# Side-chain changes in a nanobody designed against CheW

The starting design is a 115-residue nanobody (VHH) modelled on a patch of strands and loops of the bacterial chemotaxis protein CheW.

Target sequence: MGEMKVFGIDESTTQSIKEEERVIAFMLNDELIGINIKNVTKITKKLDISPVPKTPEYIIGVMNLRGNIVPVVNLKKMLDLPKSDTIDQEYILIIDTEIGNIGLMIDKVVGAITIENEEILPAPINSIGIDTKYVIGVIITDQEEKEHSKRNLLILLDTDKLFNKKEIQENQE

Starting design: QLQLVESGGGLVQAGGSMRLSCAASRNIRMFSLGWHRQAPGKQRELVAKIFMGFTDYADSVKGRFTISRDNTKNTVYLQMNSLKVEDTAVYYCAAYDWYSDREYWGQGTQVTVSS

Structure prediction before any mutation:
């Protein structure tokens, strides 16, 4: 599997300057998830969240972010991922969407990574546990698991599909 | 005080579509909003709910019904598609103000689905 002149190999750094994106990586259970950093406003510790009764099950409540009321979402429930509540979820990822700022409760922040658009592969059907309509694609990350030569998948979420006006608000008129 | 007035009910053939509206007397942006229904001889049941654009549905209507709202008109909608005879019920709009811990209900609108 060498680095033969496979196209995706940036043999010329100047000629390989392609569109790059930075992604905030975080964990939901054992899944490595990414959201484009351009959509991330803030990463904050779990703050005082005011519960709101009679909301969808995946709404944890609201928080006050500089005078704005921001809904906080249990992202695992919204994505129909298994409950694994042995994890103290201490962080909330604040994202900017078409419907405003939304807080995502996540298991663990991993960090920021830079990806090239050519690295994004189609999501494999039935192998990532997340409905592929909410997935831009996957990125293979060769990690320390060198002994296994094991790749890890980063699942790049499509927050526009997940929080779009069509599903959340009726229409723009 | 918040007043809720439903409209849009009536008679429809099975397989048809219908849109219910619920007009609120003031801004409802921060309310937990929902549609409930009560069929003859049955208890009132939740059909759909919406909070700040996030929605959830009863299993019996998922994929067929869509709740939405228009904050500029202070109105909540229920689009009902692929209607079945078992959808026949009085449909109620409900709103919950979590700040004041008050719940408000409309008077209901009848939906009758004929075979």

All structures and outcomes here are computed rather than measured, and real binding may differ. Numbering is sequential along each chain and follows no antibody scheme.

CDR2 supplies most of the interface. Binder F51, M52 and F54 cover a largely hydrophobic target surface that includes V52, I59, V62, P71 and F163, while binder M30 and W98 add contacts from CDR1 and CDR3. The target loop from P53 to Y58 meets binder S32, K49, T55, D56, Y96 and E103.

Each variant is built on the best design so far, called the working design, and compared with it. Only improvements are carried forward.

## Y96F

When Y96F is introduced into the starting design, predicted binding is weakened. In CDR3, the tyrosine rests against target P53 and K54, whereas the phenylalanine variant cannot be placed reliably. Only the hydroxyl is removed, which suggests that it matters, although no hydrogen bond from it to the target is seen.

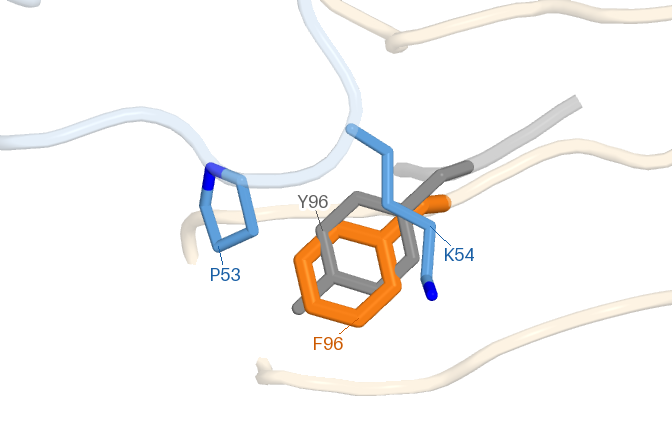
Y96F beside target P53 and K54, with the old side chain in gray, the new one in orange and target residues in blue. Throughout, dashed lines are the polar contacts of just the one model drawn; the description keeps to bonds found in a majority of the models.

## T55D

I'd call T55D a winner for predicted binding, and it enters the working design. The binder's CDR2 threonine makes a backbone hydrogen bond to target Y58, while the aspartate only grazes target P56, Y58 and K166. These light contacts do not explain the gain, though a negative charge near K166 plausibly helps.

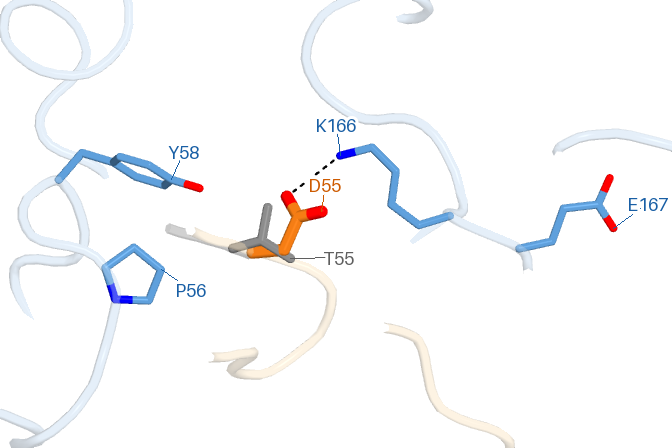
Binder T55D with target P56, Y58, K166 and E167.

## D56F

Applied to this binder, D56F is predicted to be highly detrimental to binding. The CDR2 aspartate lies against target P56, and with phenylalanine there is no dependable model of the complex. The ring may be too bulky here, or the lost charge may matter.

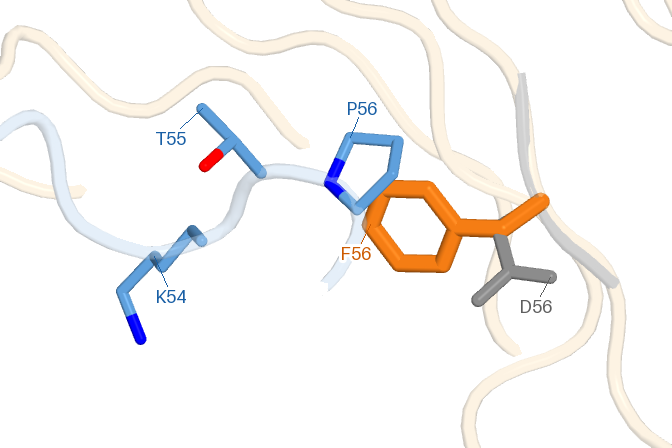
D56F laid onto the earlier pose, beside target K54, T55 and P56.

## G53P+D55E

With G53P+D55E in place, the target is expected to be engaged far worse than by the working design. In CDR2, G53 brushes target I99, and D55 lightly meets target P56, Y58 and K166. The variant's placement is uncertain. Proline may forbid a backbone shape that glycine allows, but its effect cannot be separated from that of the longer acid.

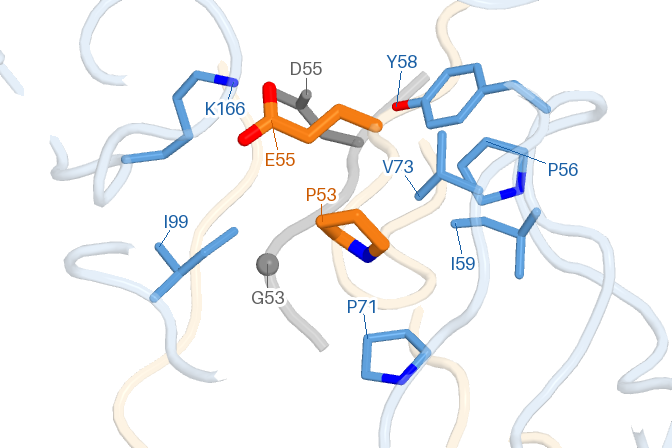
G53P+D55E laid onto the earlier pose, near target P56, Y58, I99 and K166.

## F54L

F54L on the binder moves predicted binding up, and the change is kept. Leucine preserves this CDR2 position's contacts with target Y58, I59, P71, I99 and F163 but gives up V73 and I102. Binder K49 also picks up target P56. A smaller, flexible hydrophobic side chain may settle into this pocket more easily than a rigid ring, provided its shape fits.

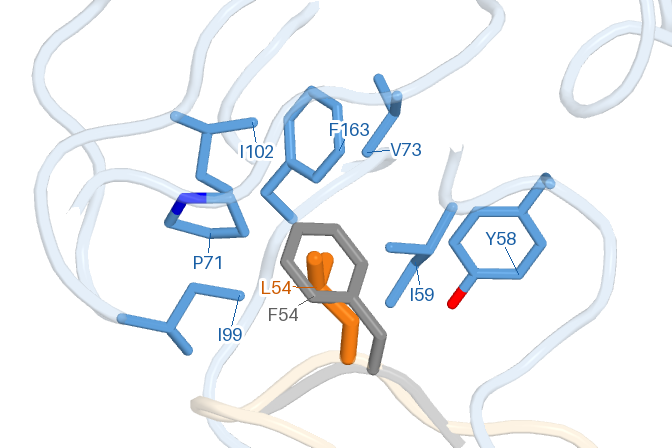
F54L among target Y58, I59, P71, V73, I99, I102 and F163.

## F31D

When F31D is introduced, computed binding is essentially unchanged, so F31 stays. Neither side chain makes lasting contact with the target from this CDR1 position, which probably explains why so different a residue is tolerated.

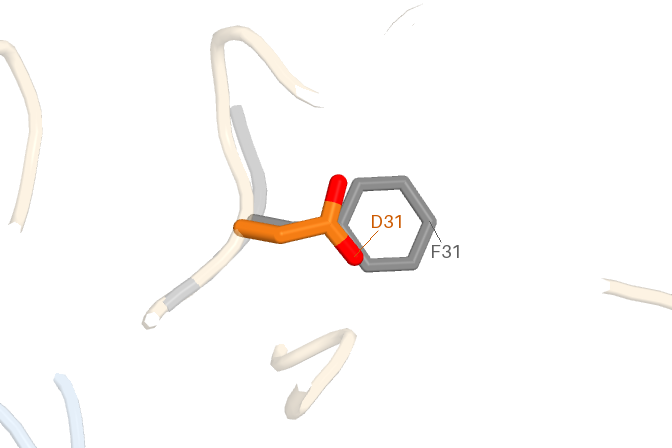
F31D, with no target residue close enough to be drawn.

## Y57W

I'd call Y57W a loser for predicted binding. The CDR2 tyrosine just reaches target K166, and tryptophan holds no consistent contact, although binder L54 gains target I102. The contacts offer no clear reason for the decline.

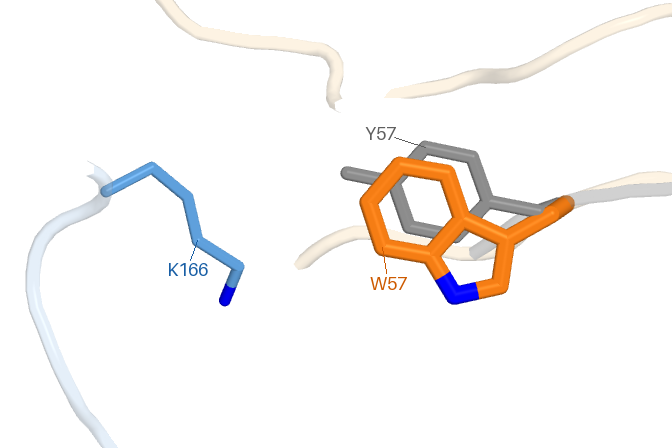
Y57W near target K166.

## F51N

Applied to the working design, F51N is predicted to harm binding severely. This CDR2 ring nestles among target V52, T55, I59 and V62, and the asparagine variant finds no convincing position on CheW. A small polar amide is presumably a poor cover for so nonpolar a patch.

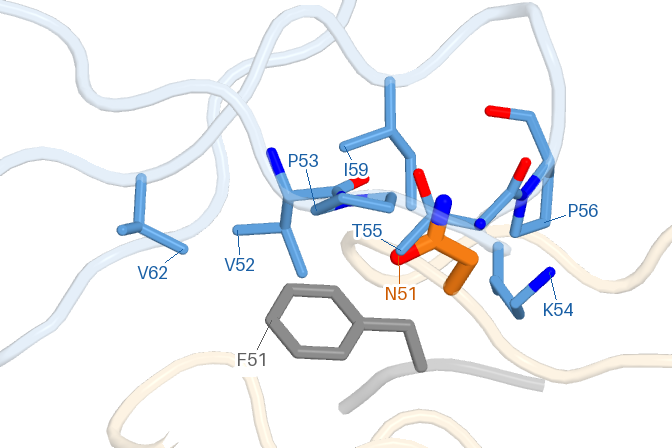
F51N laid onto the earlier pose, with target residues including V52, T55, I59 and V62.

## L54I

With L54I in place, modelled binding is far worse than for the working design. Isoleucine retains target Y58, I59 and P71 but trades I99 and F163 for I102, while binder D56 gains target Y58. The two side chains match in size, so shape is the likely cause: branching next to the backbone may suit this part of CDR2 or its pocket poorly.

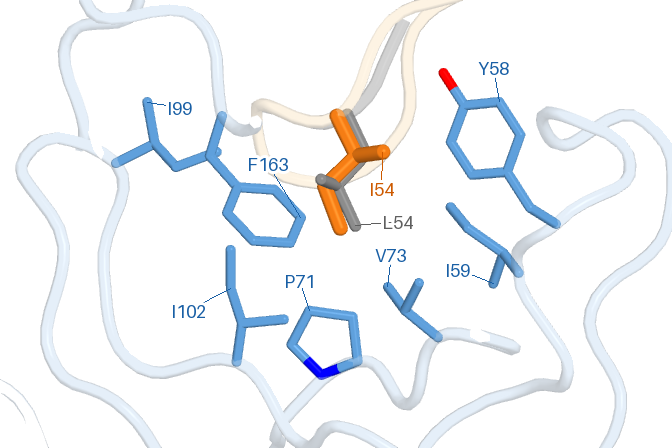
L54I among target Y58, I59, P71, V73, I99, I102 and F163.

## Y57R+Y96R

Y57R+Y96R on the binder sends predicted binding sharply down. Beforehand, binder Y57 skims target K166 and binder Y96 leans on target P53 and K54. Afterwards, the complex is too uncertain to read contacts from. Each arginine would bring positive charge near a target lysine, so repulsion is plausible, but neither change can be blamed individually.

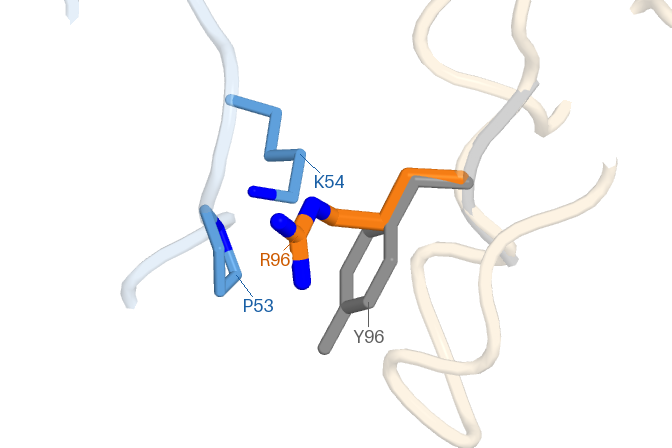
Y96R laid onto the earlier pose, beside target P53 and K54.

## Y57Q

When Y57Q is introduced, expected binding stays about the same, and the working design keeps its tyrosine. Glutamine loses the faint contact with target K166 at no evident cost. This suggests that Y57W suffers from something particular to tryptophan, perhaps its bulk.

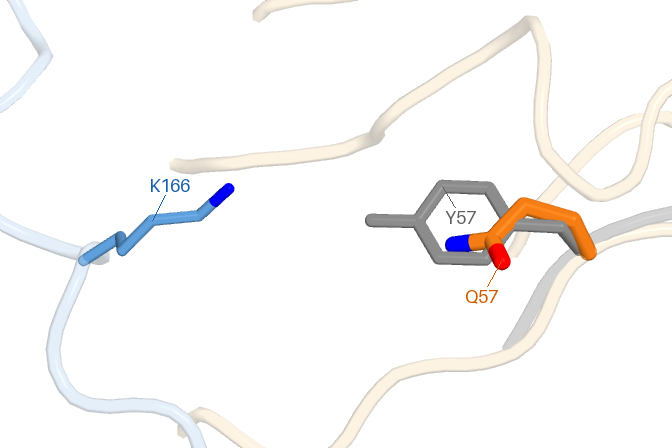
Y57Q near target K166.

## S32G+L54H

I'd call S32G+L54H a heavy loser for predicted binding. In the working design, S32 in CDR1 hydrogen-bonds to the backbone of target P53 and lies against K54, while binder L54 sits among target Y58, I59, P71, I99 and F163. The variant yields no trustworthy arrangement of the two proteins. Glycine removes the serine side chain, and histidine brings a polar ring to a mostly nonpolar pocket. Either change, or both, could be responsible.

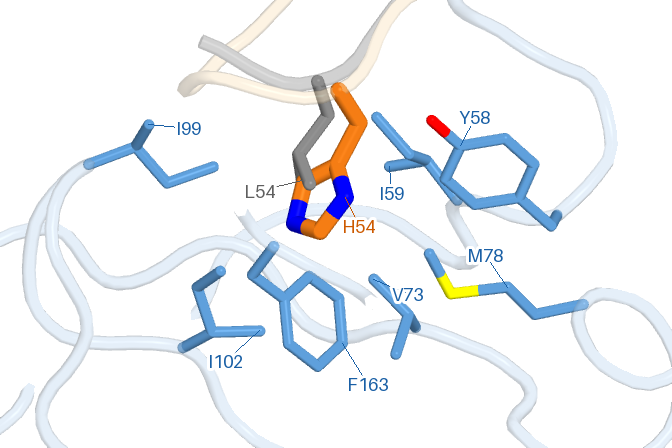
L54H laid onto the earlier pose, among target Y58, I59, V73, M78, I99, I102 and F163.

## Y96H

Applied to this binder, Y96H is predicted to be very damaging to binding. Histidine sits against target P53 and K54 as tyrosine does, so the contacts leave the drop unexplained. Taken with Y96F, it suggests that this CDR3 site prefers tyrosine's combination of a six-membered ring and a polar tip.

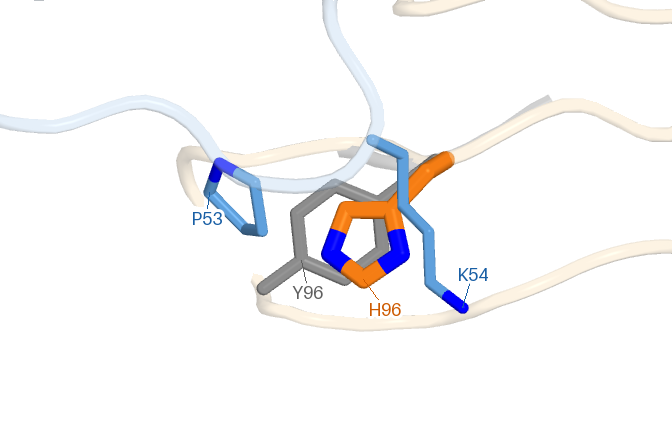
Y96H beside target P53 and K54.

## S32V+M52F

With S32V+M52F in place, the target is predicted to be engaged better than by the working design, and both changes are carried forward. Valine gives up serine's hydrogen bond to the backbone of target P53, keeps target K54 and adds target T55. Phenylalanine covers target I69 and P71, just as methionine does, and binder L54 now also reaches target V73 and I102. Closer nonpolar packing may outweigh the lost hydrogen bond, but the gain cannot be assigned to either change alone.

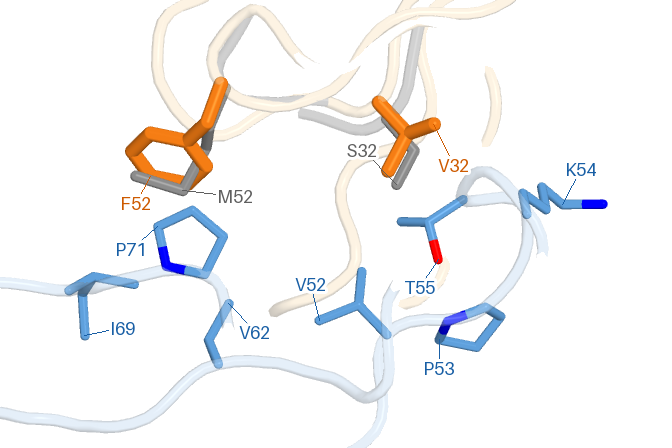
S32V+M52F with target V52, P53, K54, T55, V62, I69 and P71.

## F52H

F52H on the binder brings computed binding down relative to the working design. Phenylalanine spans target I69 and P71, whereas histidine holds only P71, and binder L54 loses target V73. The smaller, more polar ring probably covers these hydrophobic strand residues less well.

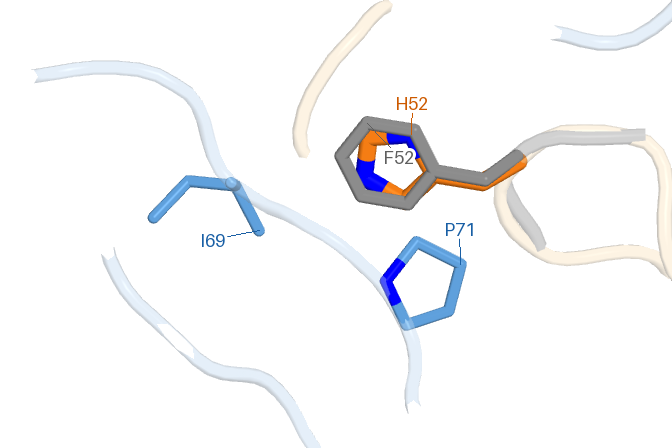
F52H beside target I69 and P71.

## K49V

When K49V is introduced, predicted binding is left essentially unchanged, so the lysine remains. In CDR2, it lies along target T55 and P56 and hydrogen-bonds to the backbone of target T55. Valine keeps only the P56 contact. The hydrogen bond therefore seems to add little overall, perhaps because water can satisfy the same groups.

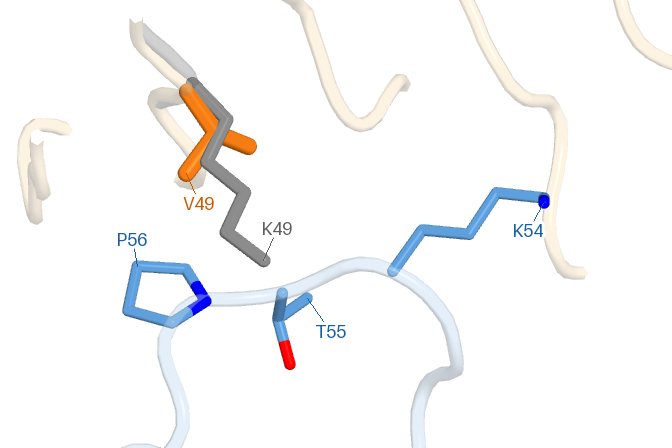
K49V beside target K54, T55 and P56.

## L54F

I'd call L54F, a return to the starting residue, a loser for predicted binding. Phenylalanine meets all of leucine's target neighbours and adds M78, while binder K49 gains target K54. However, binder F52 loses target I69, and framework T66 loses target K166. The larger ring may fill its pocket at the expense of the fit elsewhere. Leucine is thus preferred both with and without S32V+M52F.

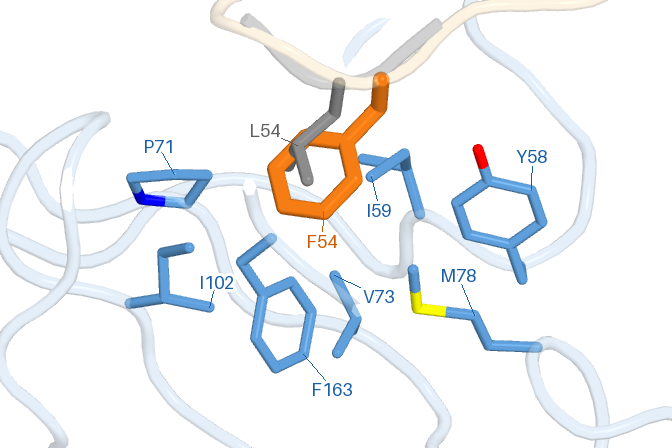
L54F among target Y58, I59, P71, V73, M78, I102 and F163.

## The final design: S32V+M52F+F54L+T55D

The best design overall carries S32V+M52F+F54L+T55D. It is predicted to bind far better than the starting design, and its interface is modelled with confidence. In this complex, binder D55 makes a backbone hydrogen bond to target Y58 and a salt bridge with target K166, which supports the idea that its charge helps. The binder's framework residues T66 and S68 also rest against that lysine.

Final design: QLQLVESGGGLVQAGGSMRLSCAASRNIRMFVLGWHRQAPGKQRELVAKIFFGLDDYADSVKGRFTISRDNTKNTVYLQMNSLKVEDTAVYYCAAYDWYSDREYWGQGTQVTVSS

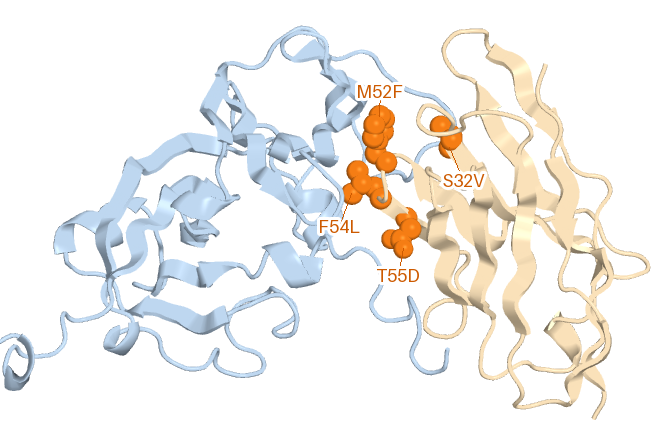
The whole final complex, with the target in pale blue, the binder in pale orange and the side chains that differ from the start as orange spheres.

## What CheW wants from a binder

The predictions favor a hydrophobic CDR2 with closely fitted side chains. Binder position 51 does well with phenylalanine over target V52, I59 and V62, and position 52 with phenylalanine over target I69 and P71. Position 54 prefers leucine in the pocket lined by target Y58, I59, I99 and F163. Hydrophobicity alone is not enough there, since phenylalanine fares worse and isoleucine far worse.

Around this core, the predictions favor aspartate at binder position 55 near target K166, aspartate at 56 against target P56, and tyrosine at 96 against target P53 and K54. Valine at binder position 32 is supported only together with F52. There is more freedom at binder positions 31, 49 and 57, where F31D, K49V and Y57Q each leave predicted binding about level.

The changes to avoid are polar replacements at binder positions 51 and 52, added aromatic bulk at 56 and 57, and even close relatives of tyrosine at 96. G53P+D55E, Y57R+Y96R and S32G+L54H are all strongly disfavored as pairs, although the share of each individual change is unknown.